Fitting a nanobody to a helix and loop of YedF

A surface that mixes charged and aromatic side chains poses a chemical problem: a binder must cover the rings without stripping water from charges it cannot pair. Such a site lies on the sulfurtransferase-like selenium metabolism protein YedF from an Armatimonadota bacterium, and the binder here is a nanobody. All structures and binding effects are computed predictions, with no experimental measurement behind them.

Target sequence, possibly one domain of the protein: MVEVKAVVVGSVGLGHGDEKLGGILLANFLRLLGERDSLPDYVILWNEGVKLALEDSMWINHLRNLESKGVRIILCRTCIEYFGLEGKTVVGEIGNMAQIQEILLKNVSLTV

Starting nanobody: EVQLVESGGGLVQAGGSLRLSCVASGIAISESAFAWYRQPPGNERDWVATINDKETLYADSVKGRFTVSRDNAKNTLYLQMNSLEPEDTATYYCWDILHRIWGQGTLVTVSS

Here is the predicted structure of the unmutated complex.
Amino acid sequence: MVEVKAVVVGSVGLGHGDEKLGGILLANFLRLLGERDSLPDYVILWNEGVKLALEDSMWINHLRNLESKGVRIILCRTCIEYFGLEGKTVVGEIGNMAQIQEILLKNVSLTV
Amino acid sequence: EVQLVESGGGLVQAGGSLRLSCVASGIAISESAFAWYRQPPGNERDWVATINDKETLYADSVKGRFTVSRDNAKNTLYLQMNSLEPEDTATYYCWDILHRIWGQGTLVTVSS
């Protein structure tokens, strides 16, 4: 069985189309991810996905749960700068593209 | 090659105003996103403001007092600083977010 070690989230929802449905699907995905027996080592947030890490986001509690279980949440530095989120994210650690690339190239990875 | 050159720094009394410029070469500023950072003496660089295609964003400490803008025809970014306080004393840098290029900085000293 192939195990995914890194999960990449690049938006505030799963799929294209209805934004409300996409947001709910993402919340369910993250909740269920945290309930697995085998967790990924990383969740990488980039592009608009960095907004999930804001204190008032609908996904924040699911991210906190994952982090509490040892999942490393990596936030894209360029994206944080682009969206002006310096000091506003409450989970995760900031990584640059070289660090993120290393993670993705050395692990079985899934982009959702 | 992209280069950024800041200017307009100097000595100003508390309550005064100053406008900084950041002239870009080697890129049209409309094709990237930019931030202003400042480094107080003996301290780390702090984020001040971001300008991208959709909006301008500000650190809480400068909100309402500082305004970032750009003039695409002059390929120049501006930081208008009003109601300056001694705590605003720092070297101010412009930062090309997408190309990861710093300017050389311009010193602002606010005397009481």

Numbering is sequential along each chain and follows no antibody scheme. The target presents helical Arg77, Thr78, Glu81, Tyr82 and Phe83, followed by loop residues Gly84, Glu86 and Lys88. The nanobody meets them with its binding loops, CDR1, CDR2 and CDR3, and part of its framework. Each step mutates the reference, the best design so far, and is compared with it.

Step 1 makes L98K in CDR3, which is predicted to bind much worse. Leu98 only grazes target Thr78 and Tyr82, and the lysine variant cannot be placed reliably. A charge may be unwelcome here, though such light contacts hardly explain so large a loss.

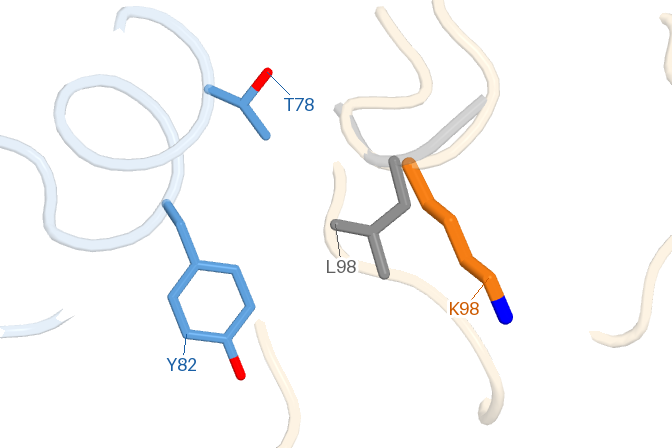
L98K beside target Thr78 and Tyr82, overlaid on the reference pose, with the old side chain gray, the new one orange and target residues blue. The close-ups each come from a single predicted structure, whose polar contacts are dashed; some don't hold up in repeat predictions, and the text doesn't count them.

Step 2 combines D53V in CDR2 with I97R in CDR3 and is predicted to weaken binding greatly. Asp53 scarcely reaches target Tyr82, whereas Ile97 rests against both Glu81 and Tyr82. The variant's position is uncertain. Replacing that hydrocarbon contact with a long, charged chain is a plausible cause, but the mutations are not separated.

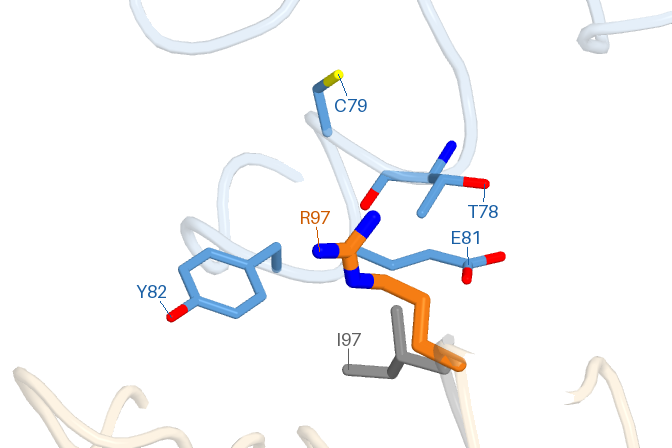
I97R overlaid on the reference pose, near target Thr78, Glu81 and Tyr82.

Step 3 pairs T50N with D53V, both in CDR2, and the design is predicted to bind worse. Thr50 donates a hydrogen bond to the backbone of target Glu81, while Asp53 is peripheral. No dependable pose emerges. Asparagine may hold its polar group at the wrong distance, although Val53 could also contribute.

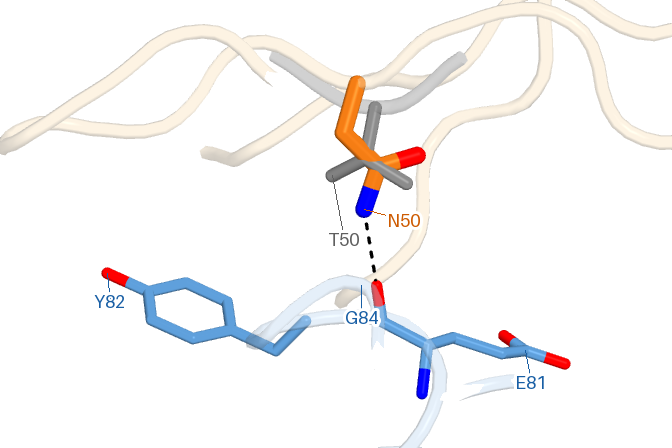
T50N near target Glu81, Tyr82 and Gly84.

In step 4, R100G in CDR3 is predicted to weaken binding sharply. Arg100 hydrogen-bonds to target Thr78 and forms a salt bridge with Glu81. Glycine can supply neither side-chain interaction and may also loosen the loop, and the modelled complex becomes uncertain.

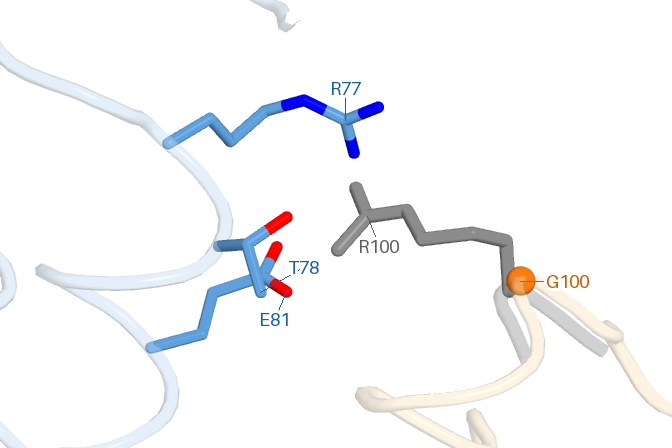
R100G near target Arg77, Thr78 and Glu81.

Step 5 introduces L57Y in CDR2, which is predicted to strengthen binding. Leucine and tyrosine both lie against target Phe83 and Gly84, so the partners are unchanged. A flat ring probably covers them more fully, since glycine leaves its backbone open to close approach. This variant becomes the reference.

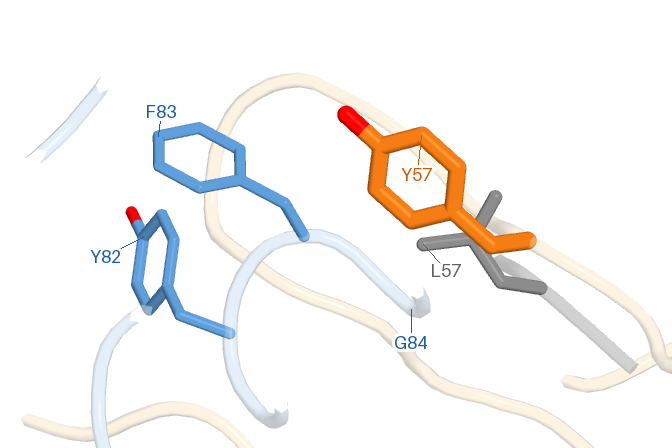
L57Y beside target Tyr82, Phe83 and Gly84.

Step 6 adds D53P and Y58F in CDR2, and the pair is predicted to bind better. In the current reference Asp53 hydrogen-bonds to target Tyr82; proline replaces this with nonpolar contact and may stiffen the loop. Residue 58 only brushes target Lys88, with or without its hydroxyl. Neither mutation can take sole credit, and both join Tyr57 in the new reference.

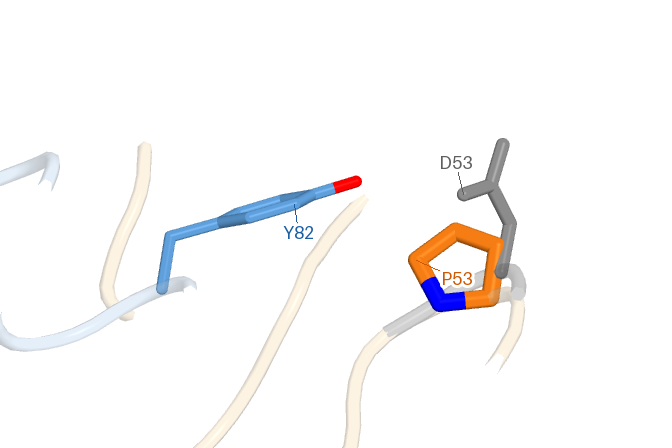
D53P beside target Tyr82.

With R100S, step 7 is predicted to bind worse. Arginine's links to target Thr78 and Glu81 disappear, and serine makes no lasting contact. Together with the glycine result, this suggests that position 100 needs reach, positive charge or both.

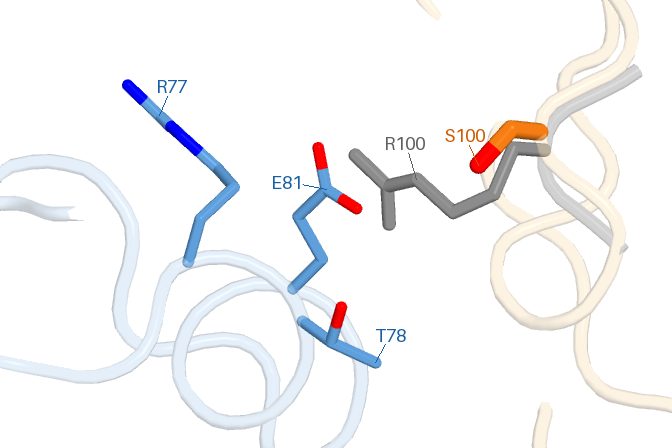
R100S near target Arg77, Thr78 and Glu81.

Step 8, W95Y in CDR3, is predicted to weaken binding. Both aromatic residues hydrogen-bond to target Glu81 and press against it, so the kinds of contact do not explain the difference. Tryptophan's larger ring may cover the glutamate better or hold its donor at a better angle.

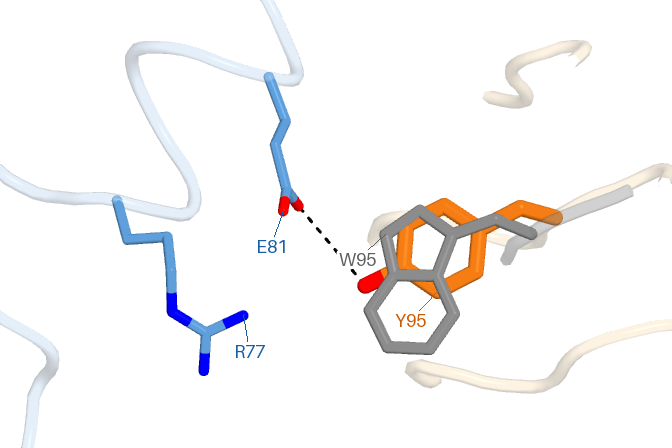
W95Y near target Arg77 and Glu81.

Step 9 joins T50L to I97V and is predicted to bind far worse. Thr50 now touches target Tyr82 as well as bonding to the Glu81 backbone, and Ile97 contacts the same residues. Leucine lacks the hydroxyl and valine shortens the hydrocarbon chain. Either might matter, but the variant has no trustworthy pose to inspect.

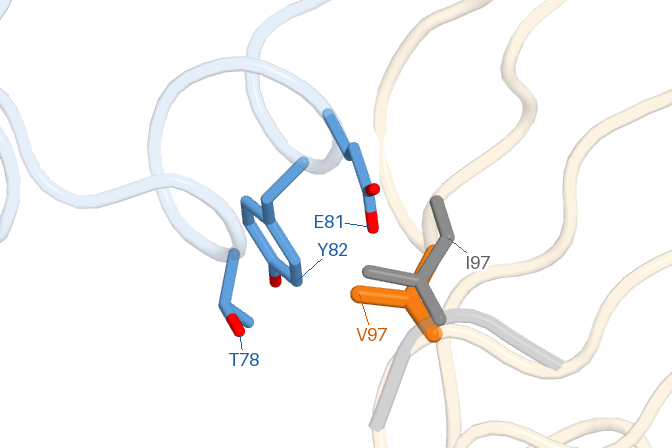
I97V overlaid on the reference pose, near target Thr78, Glu81 and Tyr82.

Step 10 makes I97L alone, and this is predicted to weaken binding greatly. Leucine still touches target Glu81 and Tyr82, so no lost partner accounts for the result. The two side chains are isomers that branch at different carbons, which suggests that precise shape matters beyond hydrophobicity.

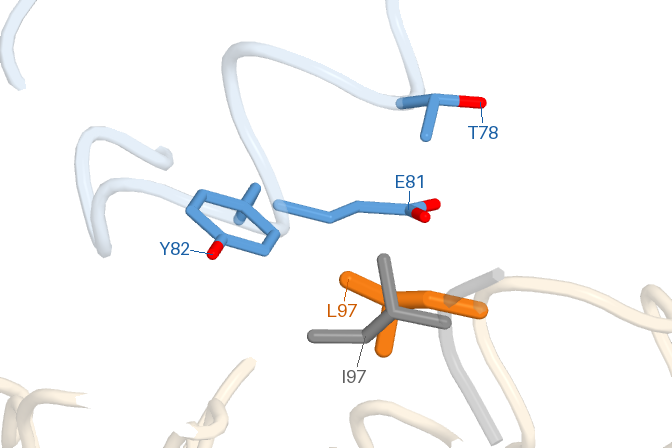
I97L beside target Thr78, Glu81 and Tyr82.

In step 11, T50Q with L98K is predicted to bind much worse. The mutations disturb threonine's bond to the target Glu81 backbone and the contacts that both Thr50 and Leu98 now make with Tyr82. The binding geometry is unresolved. Because L98K alone already gives a large predicted loss, little can be concluded about glutamine.

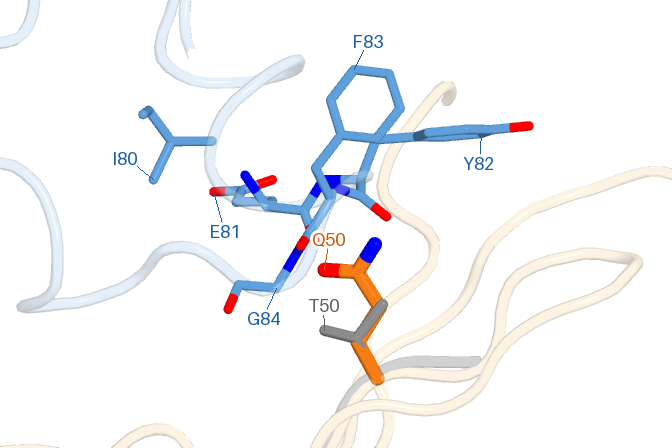
T50Q overlaid on the reference pose, near target Glu81, Tyr82 and Gly84.

Step 12 brings together Y57I and I97S, which are predicted to weaken binding severely. They remove the ring over target Phe83 and Gly84 and the hydrocarbon against Glu81 and Tyr82. The nanobody has no well-defined placement, and the loss cannot be divided between the two positions.

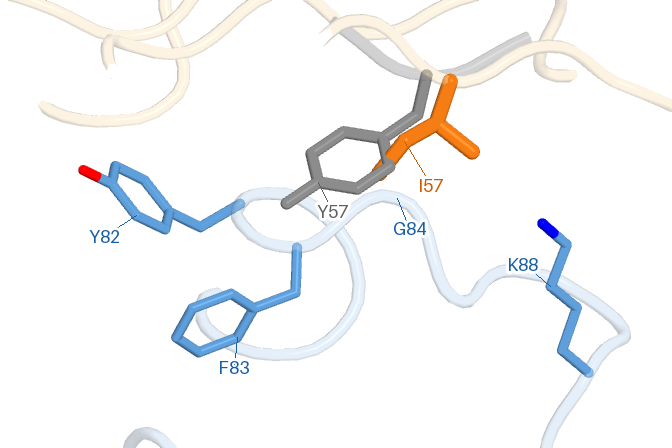
Y57I near target Tyr82, Phe83, Gly84 and Lys88.

For step 13, N52Y in CDR2 accompanies I97L, and the design is predicted to bind far worse. Asn52 lies against target Tyr82 and hydrogen-bonds to its backbone, while Ile97 touches Glu81 and Tyr82. The new arrangement is uncertain. A bulky ring might disrupt asparagine's fit, but I97L is enough to give a loss of this kind.

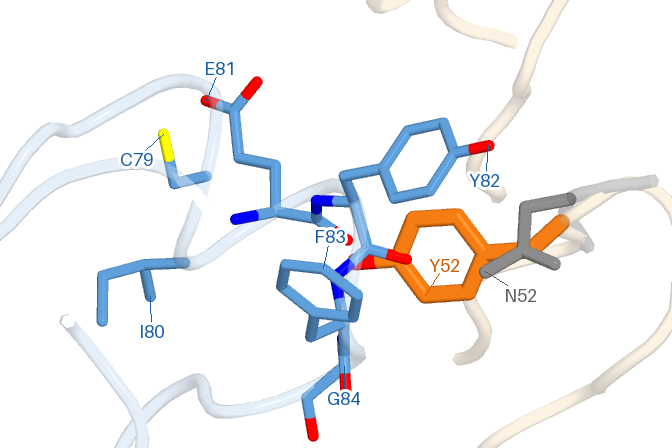
N52Y overlaid on the reference pose, near target Glu81, Tyr82 and Phe83.

Step 14, T50R, is predicted to weaken binding substantially. Threonine's fit against target Tyr82 and the Glu81 backbone gives way to an unreliable pose. Although glutamates are nearby, arginine is probably too long for a place so close to the target's main chain.

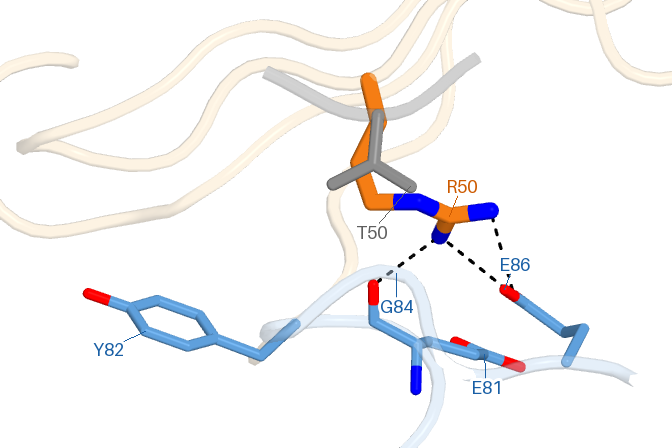
T50R near target Glu81, Tyr82, Gly84 and Glu86.

Step 15 places tryptophan at the same position, and T50W is predicted to bind much worse. The same threonine contacts are at stake, and again no clear pose results. Every replacement tried here is larger than threonine and lacks its hydroxyl, so crowding and a lost hydrogen bond are both possible explanations.

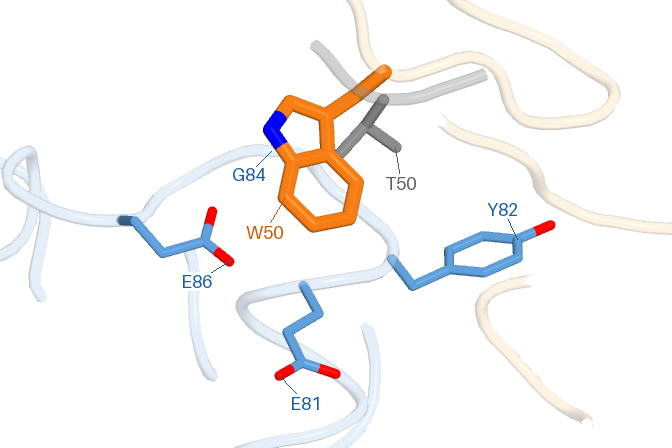
T50W near target Glu81, Tyr82, Gly84 and Glu86.

In step 16, I97Y is predicted to weaken binding greatly. Tyrosine keeps contact with target Tyr82 but exchanges Glu81 for Thr78, and the interface rearranges. Binder Thr50 gains a hydrogen bond to the Tyr82 backbone, Asn52 shifts its bond from that backbone to the side chain, and Asp60 forms a salt bridge with target Lys88. Meanwhile binder Trp47 loses contact with Glu86, and Pro53 with Tyr82. The new polar contacts apparently do not repay the disturbed fit.

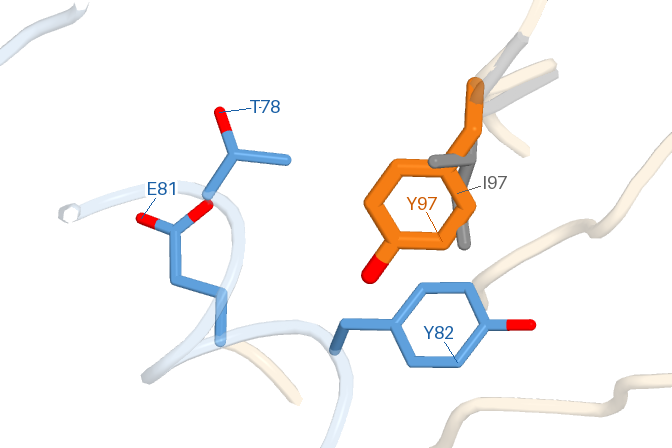
I97Y near target Thr78, Glu81 and Tyr82, with the old binder overlaid on the new pose.

Step 17 combines P53F with R100K and is predicted to bind about as well as the reference, which is retained. Phenylalanine touches target Tyr82 as proline does, and lysine preserves the hydrogen bond to Thr78 and the salt bridge with Glu81. Both mutations appear tolerated, although opposing effects could cancel.

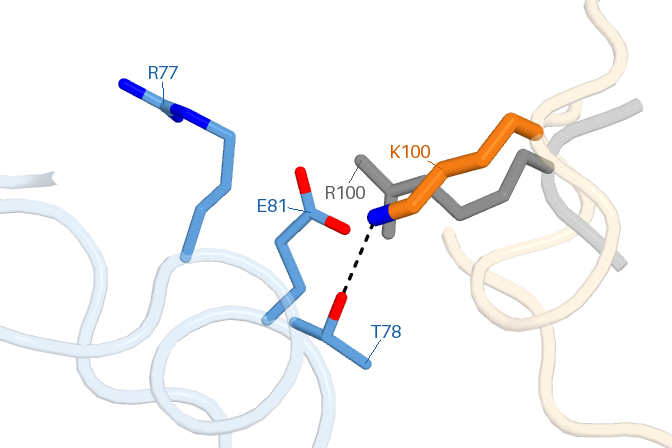
R100K near target Arg77, Thr78 and Glu81.

The best design is therefore that of step 6, carrying D53P, L57Y and Y58F. It is predicted to bind far better than the starting nanobody, with moderate confidence in the modelled interface.

Final nanobody: EVQLVESGGGLVQAGGSLRLSCVASGIAISESAFAWYRQPPGNERDWVATINPKETYFADSVKGRFTVSRDNAKNTLYLQMNSLEPEDTATYYCWDILHRIWGQGTLVTVSS

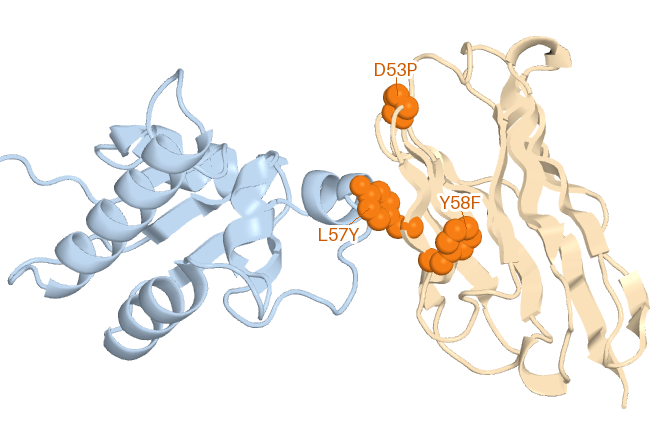
The final complex, with the target pale blue, the binder pale orange and the side chains changed by D53P, L57Y and Y58F as orange spheres.

The predictions favor a binder built around target Glu81 and Tyr82. Glu81 is best served by a long, positive side chain at position 100 that also reaches Thr78, tryptophan at 95, and a small threonine at 50 that bonds to its backbone. Tyr82 is surrounded by binder Ala33, Thr50, Asn52, Pro53, Ile97 and Leu98, a largely nonpolar set in which asparagine supplies a backbone hydrogen bond. Isoleucine is preferred at 97, while 53 seems to accept either proline or phenylalanine. Tyrosine at 57 suits target Phe83 and Gly84, and framework Trp47 covers Gly84 and Glu86. Binder Lys63 sits near the like charge of target Lys88, a possible repulsion that remains untested.

The predictions argue against enlarging position 50, reshaping 97, putting lysine at 98, trading Trp95 for tyrosine or shortening 100 to a neutral residue. They favor keeping this closely fitted center and improving the CDR2 surface beside it.